# Redesigning a minibinder against a DUF3850 protein from Rosenbergiella

The target was a DUF3850 domain-containing protein from Rosenbergiella; the sequence used may represent just one of its domains.

Target sequence: MAVIHELKINPEYFVEVKDGRKKAELRKADREFLRGDYLLLREWNGYRFDRQLPVKVTHILPVRDFIPGGDDWVIMSFRMVTLDDISEIISAKVNDAGESL

Starting binder, 94 residues: SNKELIAKIFKEMALAFQKNPDKLDKNIKEFKKILKKHFPNSKISVERYPSKDPKKTKAIIRVKGLEFTVRKGSLELKYGKFSLSIEDGVINIQ

The site centered on the target's last helix, from L83 to K93, along with the tail ending at L101 and strand residues L40, Q52 and P54. The binder faced it mainly with its first helix and last three strands. All structures and effects described here were predicted, and none was measured. Each variant was made from the best design so far and compared with it, and every change refers to a binder residue.

## Variant 1: L84I

L84, in the binder's fifth strand, lay against target I86 and I90. Replacing it with isoleucine was predicted to be helpful, and the change was carried forward.

The new residue touched only I86, and the binder's first helix lost some packing, so the contacts did not explain the gain. Isoleucine's branched side chain tends to suit strands, which may have played a part.

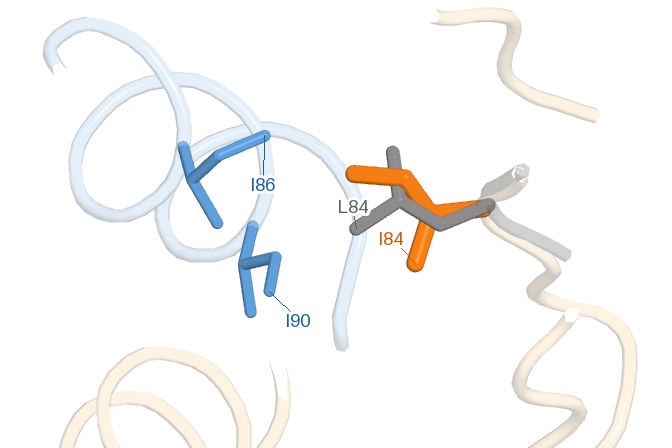
Binder L84I beside target I86 and I90, with the old side chain in gray, the new one in orange and target residues in blue. Throughout, dashed lines are the polar contacts of just the one model drawn; the text counts only contacts that most of the models share.

## Variant 2: K3N and I93E

K3, in the first helix, met target S91, V94 and D96. I93, in the last strand, rested on target L40, P54, I89 and K93, and its backbone hydrogen-bonded to Q52. Predicted binding was much weaker, and both changes were dropped.

E93 formed a salt bridge with target K93 but left P54 and I89, while N3 lost D96. A charge in a largely nonpolar pocket was a plausible cause, although the two changes could not be separated.

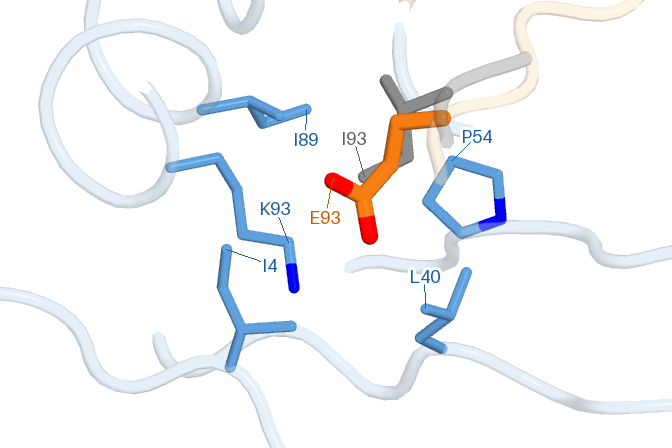
Binder I93E among target L40, P54, I89 and K93.

## Variant 3: F82H

The ring of F82, in the fifth strand, packed against target I90, K93 and V94. Histidine here was predicted to destabilize the complex, so phenylalanine stayed.

H82 made no lasting contact with the target, and binder N2 lost its hold on the tail. Histidine is aromatic too, but it is smaller and more polar, and probably suited this greasy helix face poorly.

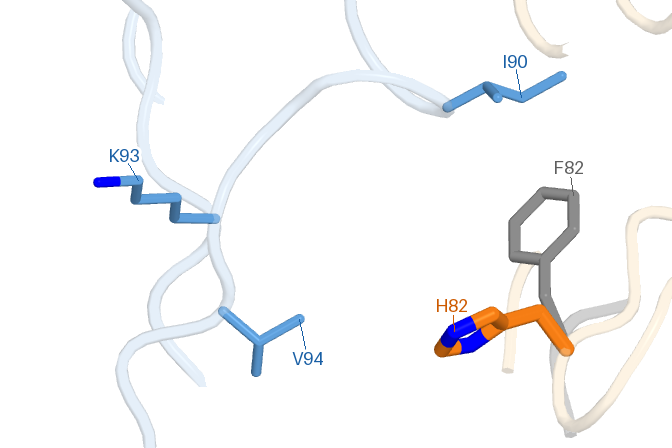
Binder F82H near target I90, K93 and V94.

## Variant 4: F82A and I93L

F82 covered target I90, K93 and V94, while I93 occupied the pocket by target L40, P54 and I89. Predicted affinity was lower, and neither change was kept.

L93 preserved most of the isoleucine's contacts, apart from target K93, whereas A82 no longer reached the target. The missing nonpolar bulk at 82 seemed the likelier cause, in keeping with variant 3.

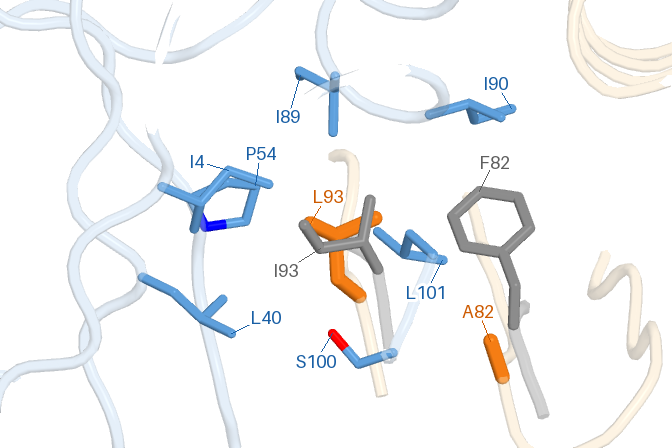
Binder I93L and F82A, with target residues including L40, P54, I89 and I90.

## Variant 5: K11R and I91L

K11, in the first helix, formed a salt bridge with target D84. I91, in the last strand, nestled against target V81, T82, L83 and I86. These conservative changes were expected to reduce affinity and were discarded.

Both new residues kept the same partners, and the binder's N-terminus even gained hydrogen bonds to target D96. The contacts offered no explanation for the loss.

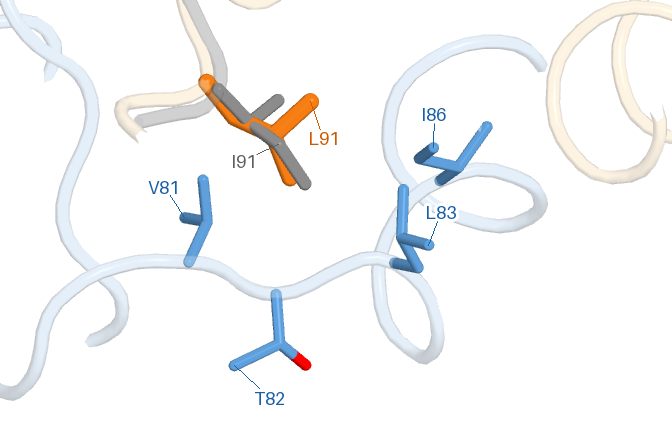
Binder I91L against target V81, T82, L83 and I86.

## Variant 6: L15E

L15, in the first helix, leaned on target L83. Glutamate was predicted to be harmless but brought no gain, so it was not adopted.

E15 only grazed L83. The position probably lay at the rim of the interface, where a charge could remain in water and the leucine had contributed little.

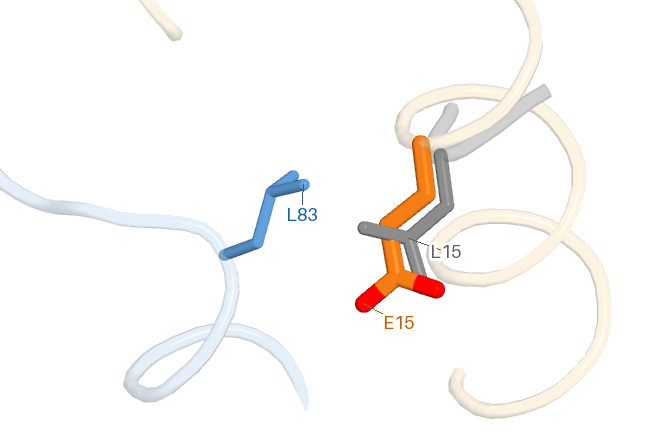
Binder L15E next to target L83.

## Variant 7: F10V, K64Y and I91F

F10, in the first helix, touched target I86, and the loop residue K64 touched target L101. I91 sat against target V81, T82, L83 and I86. Together the changes were predicted to be harmful, and all were dropped.

V10 reached I86 and I90, F91 kept the old partners, and Y64 barely met L101. Binder K11 lost its salt bridge to target D84. Altered side-chain sizes may have shifted the helix, but no single change could be blamed.

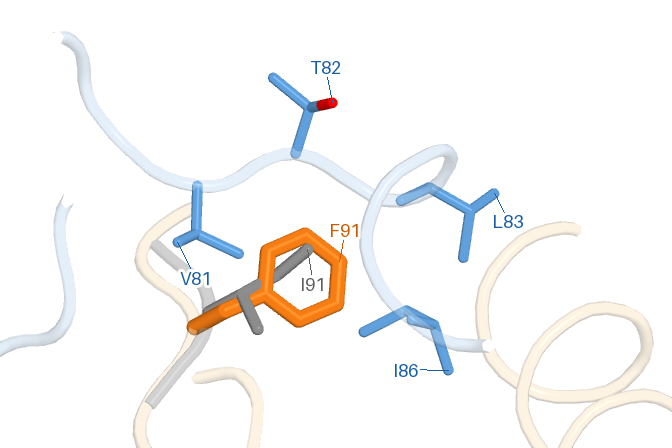
Binder I91F with target V81, T82, L83 and I86.

## Variant 8: N2E, L15F and Q94V

N2, at the start of the first helix, hydrogen-bonded to the backbone of target E99 and L101. L15 rested on target L83, and the terminal Q94 brushed target Q52 and K93. Predicted affinity was far lower, and the variant was set aside.

E2 had no steady partner, binder K3 lost much of its hold, and F15 and V94 made only glancing contact. Glutamate lacks asparagine's side-chain hydrogen-bond donor and could be repelled by the acidic tail, making N2E the leading suspect.

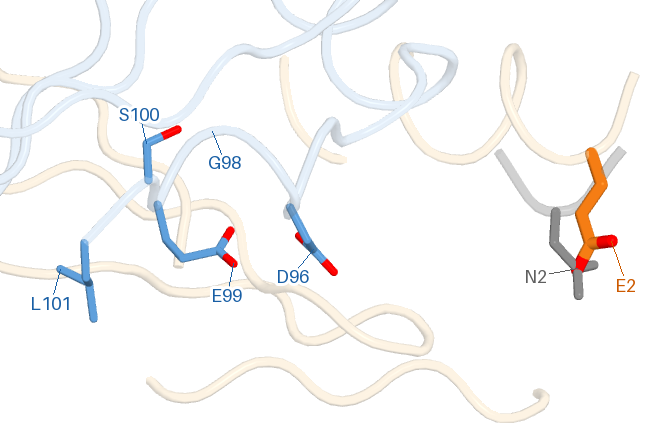
Binder N2E by the target's tail, including D96, E99 and L101.

## Variant 9: F39L, I84L and N92T

The loop residue F39 touched target L101, I84 touched target I86, and N92, in the last strand, hydrogen-bonded to the backbone of target Q52. Predicted binding was about the same, so the best design so far stood.

Both leucines kept their predecessors' partners, while T92 lost the hydrogen bond, which therefore appeared dispensable. Undoing L84I carried no visible cost here, so its benefit was either masked by the other changes or dependent on context.

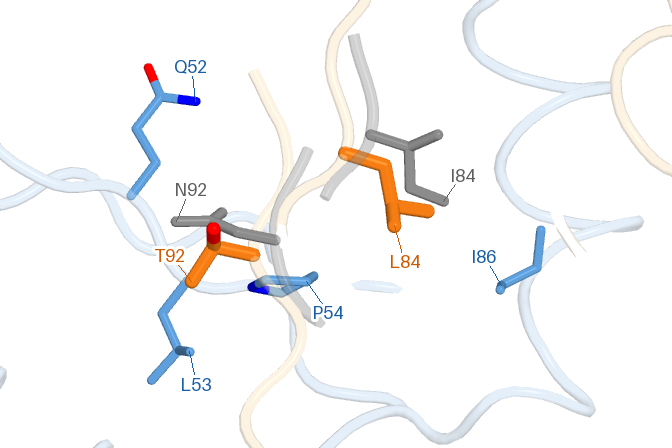
Binder N92T and I84L, with target Q52, L53, P54 and I86.

## Variant 10: N92M and I93M

N92 bonded to the backbone of target Q52, and its neighbor I93 packed against target L40, P54, I89 and K93. The pair of methionines was expected to enhance affinity, and both were carried forward.

M92 reached a new patch formed by target F14, K18 and R51. M93 retained the pocket contacts and paired its backbone with that of Q52. Long, flexible, nonpolar side chains can settle against rings and the carbon stems of lysine and arginine. That extra packing may explain the gain, though neither change was tried alone.

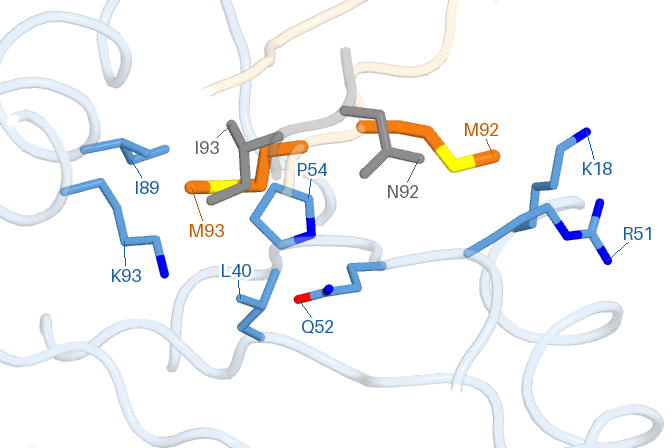
Binder I93M and N92M among target K18, L40, R51, Q52, P54, I89 and K93.

## Variant 11: Q18L and M93S

Binder Q18, in the first helix, skimmed target L83, while M93 lay against target L40, P54, I89 and K93. The changes were predicted to destabilize the complex and were not retained.

L18 remained marginal, but S93 touched only P54 and lost the backbone bond to Q52. Serine was probably too small and polar to fill the pocket.

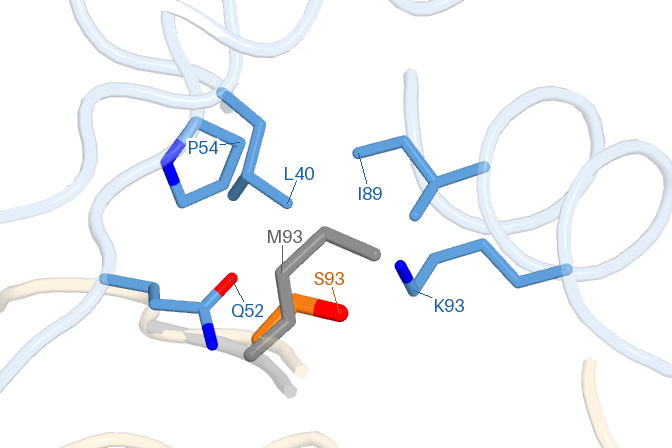
Binder M93S with target L40, Q52, P54, I89 and K93.

## Variant 12: K3R and M92H

K3 packed against target S91, V94 and D96, with hydrogen bonds to S91 and D96. M92 lay on target F14, K18 and R51. Predicted binding was weaker, and the earlier residues stayed.

R3 lost those hydrogen bonds, H92 left the patch with little remaining contact, and binder M93 lost its backbone pairing with target Q52. A short, polar ring may have been a poor substitute for methionine, although either change could have contributed.

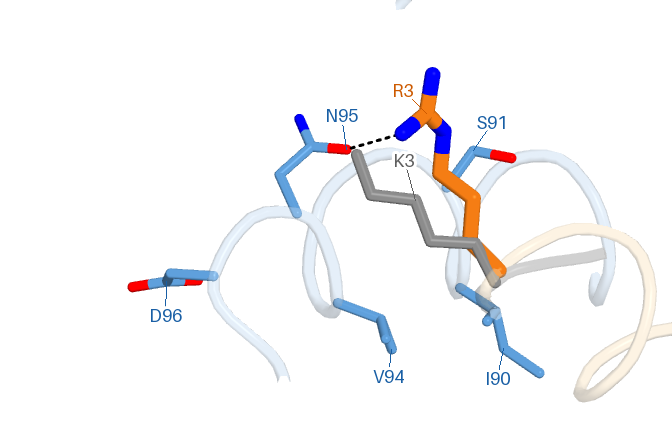
Binder K3R near target I90, S91, V94 and D96.

## Variant 13: L5Q, Y79M and F82L

L5, in the first helix, touched target L101. Y79, in the fourth strand, touched target V94 and L101, and F82 covered target I90, K93 and V94. Predicted affinity was essentially unchanged, and the variant was not adopted.

Q5 left the interface and binder N2 lost its hydrogen bonds, but M79 met I90 and L101, and L82 held I90 and K93. Unlike histidine or alanine, leucine kept position 82 on the target, suggesting that nonpolar bulk mattered more than a ring.

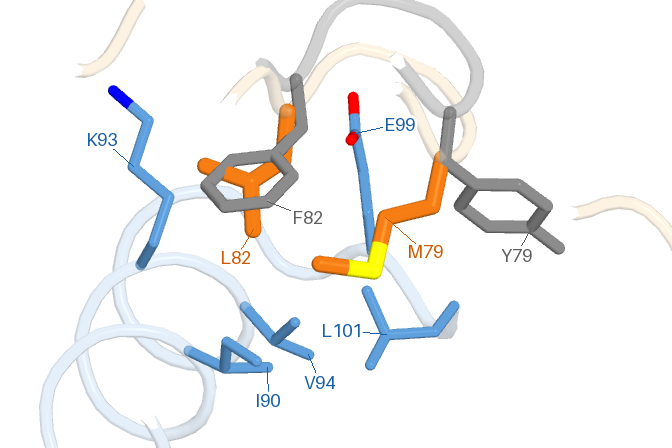
Binder F82L and Y79M, with target I90, K93, V94 and L101.

## Variant 14: K3A, A14G and Q94N

K3 engaged target S91, V94 and D96. Binder A14, in the first helix, touched target L83, and Q94 hydrogen-bonded to target Q52. The combination was predicted to stabilize the complex, and all three changes were carried forward.

A3 gave up the hydrogen bonds and packed on target I90 and V94. G14 and N94 barely touched their former partners, while binder F10 gained target L83. Smaller side chains may have let the helix settle more snugly, but the credit belonged to the set.

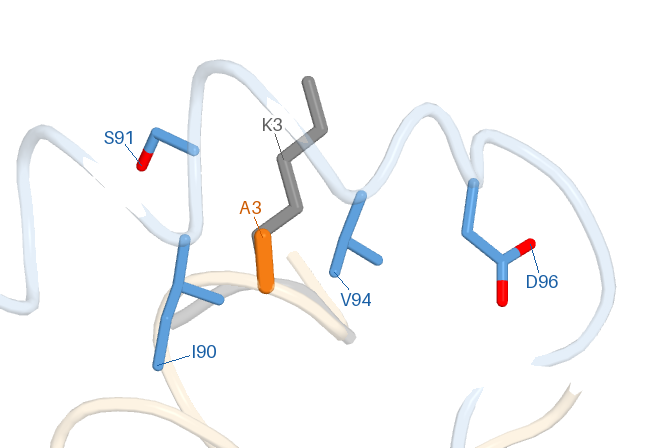
Binder K3A beside target I90, S91, V94 and D96.

## Variant 15: K32V

K32, in the binder's second helix, had no steady contact with the target. Valine was predicted to be harmless, with no advantage, and was not kept.

V32 also lay outside the interface, which probably explained the lack of effect.

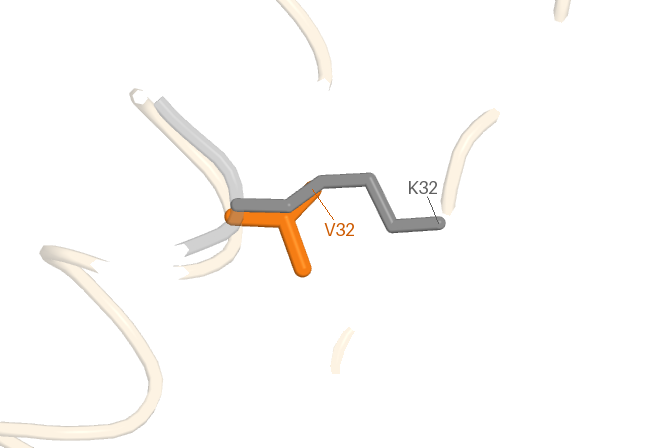
Binder K32V, with no target residue close enough to be drawn.

## Variant 16: F17V and K32V

Neither F17, in the first helix, nor K32 made lasting contact with the target. Predicted binding stayed about level, and the best design so far was retained.

Both valines remained clear of the target. Binder M92 traded target L53 for K18, and the binder's own I86 met target L83, but these shifts apparently mattered little.

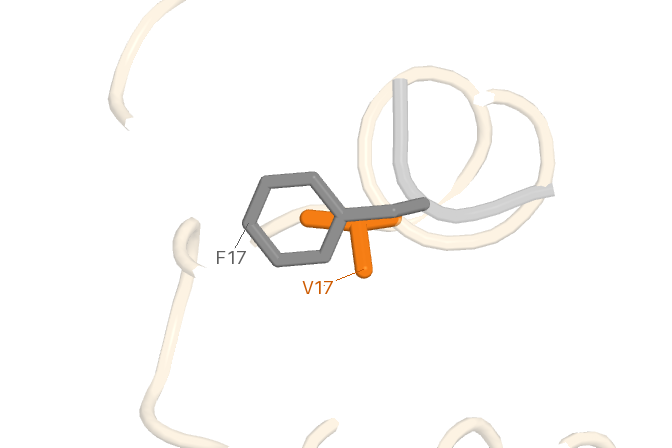
Binder F17V, with no target residue within drawing range.

## Variant 17: A3K, I6M and M13A

All three positions lay in the first helix. A3 touched target I90 and V94, I6 touched target I90 and L101, and M13 had no steady target partner. The changes were expected to reduce affinity and were dropped.

K3 kept the alanine's partners and A13 stayed out of contact, but M6 left the interface and binder N2 released the tail. I6 may have helped hold L101 against the binder, though its role was not isolated.

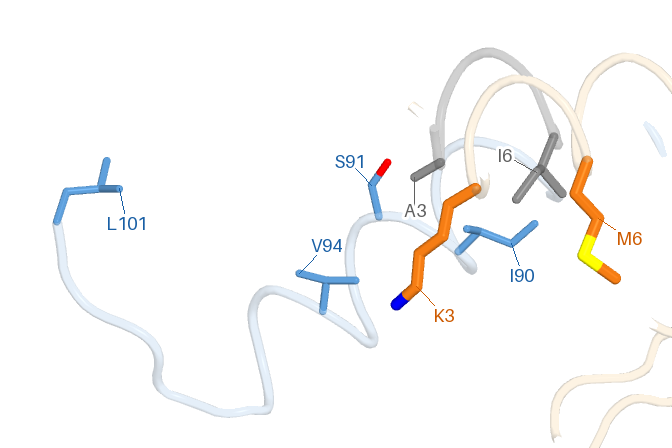
Binder A3K and I6M near target I90, S91, V94 and L101.

## Variant 18: N2F, A7T and I91E

N2 bonded to the backbone of target E99 and L101, A7 sat against target S87 and I90, and I91 packed on target V81, T82 and L83. The combination was predicted to be very harmful and was discarded.

No reliable arrangement of the complex emerged, so the new contacts were unknown. In the earlier geometry, the changes would have removed a hydrogen-bonding side chain, crowded a close helix contact and put a charge on a nonpolar patch. Any of these might have contributed.

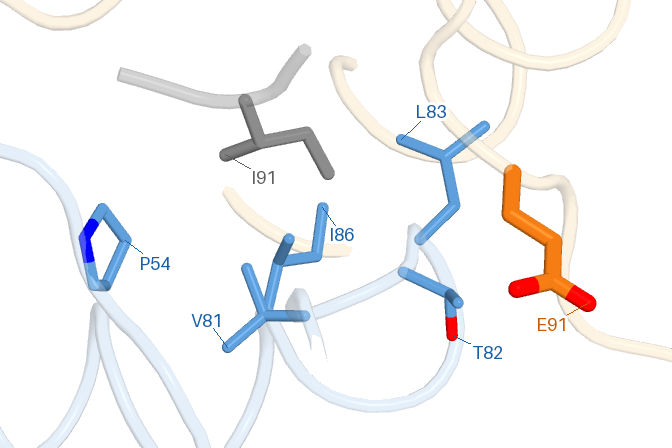
Binder I91E, laid onto the earlier design's pose, with target P54, V81, T82, L83 and I86.

## Variant 19: A3K, E67K and M92E

A3 touched target I90 and V94, and M92 lay on target F14, R51 and L53. E67, in the third strand, had no steady target contact. Predicted affinity was lower, and none of the changes was kept.

K3 regained hydrogen bonds to target S91 and D96, K67 stayed out of contact, and E92 exchanged its packing for a salt bridge with target K18. Exposed polar interactions compete with water and may not have repaid the lost nonpolar contact.

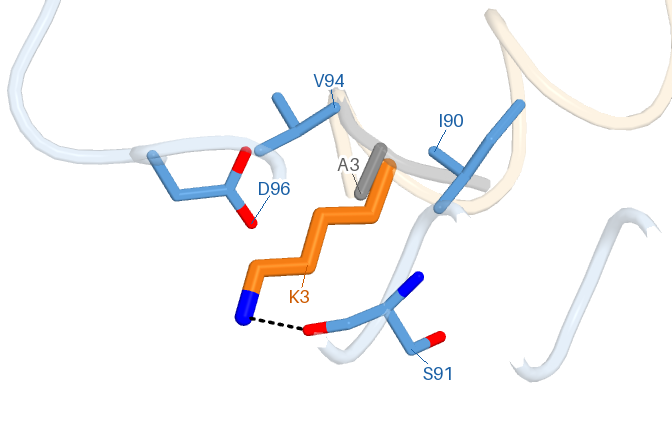
Binder A3K with target I90, S91, V94 and D96.

## What the predictions favored at this site

The best design overall was variant 14, carrying K3A, A14G, L84I, N92M, I93M and Q94N. Its modelled interface was confident, and its predicted binding was much stronger than that of the starting binder.

Final sequence: SNAELIAKIFKEMGLAFQKNPDKLDKNIKEFKKILKKHFPNSKISVERYPSKDPKKTKAIIRVKGLEFTVRKGSLELKYGKFSISIEDGVIMMN

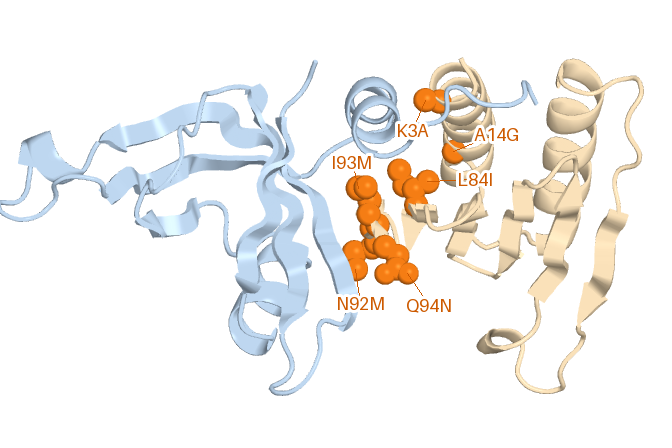
The final complex, with the target in pale blue, the binder in pale orange and side chains that differ from the start as orange spheres.

The predictions favored a broad nonpolar surface along the target's last helix. Binder position 82 called for a sizeable hydrophobic residue, phenylalanine or perhaps leucine, against target I90 and K93. Binder I84 and F10 covered target I86, with small alanines at 3 and 7 close to target I90.

On the last strand, the favored residues were I91 against target V81, T82 and L83, M92 over target F14, R51 and L53, and M93 in the pocket of target L40, P54 and I89, its backbone paired with Q52. At the edges, binder N2 bonded to the tail's backbone, I6 and Y79 packed on target L101, and K11 paired with target D84. Binder positions 15, 17 and 32 tolerated at least some substitution.

The predictions argued against histidine or alanine at binder position 82, small or charged residues at 93, and histidine or glutamate at 92. Every variant that replaced N2 or I91 also fared worse. Apart from F82H, these warnings came from combined changes and were less certain. New salt bridges at 92 or 93 did not rescue designs that gave up nonpolar packing there.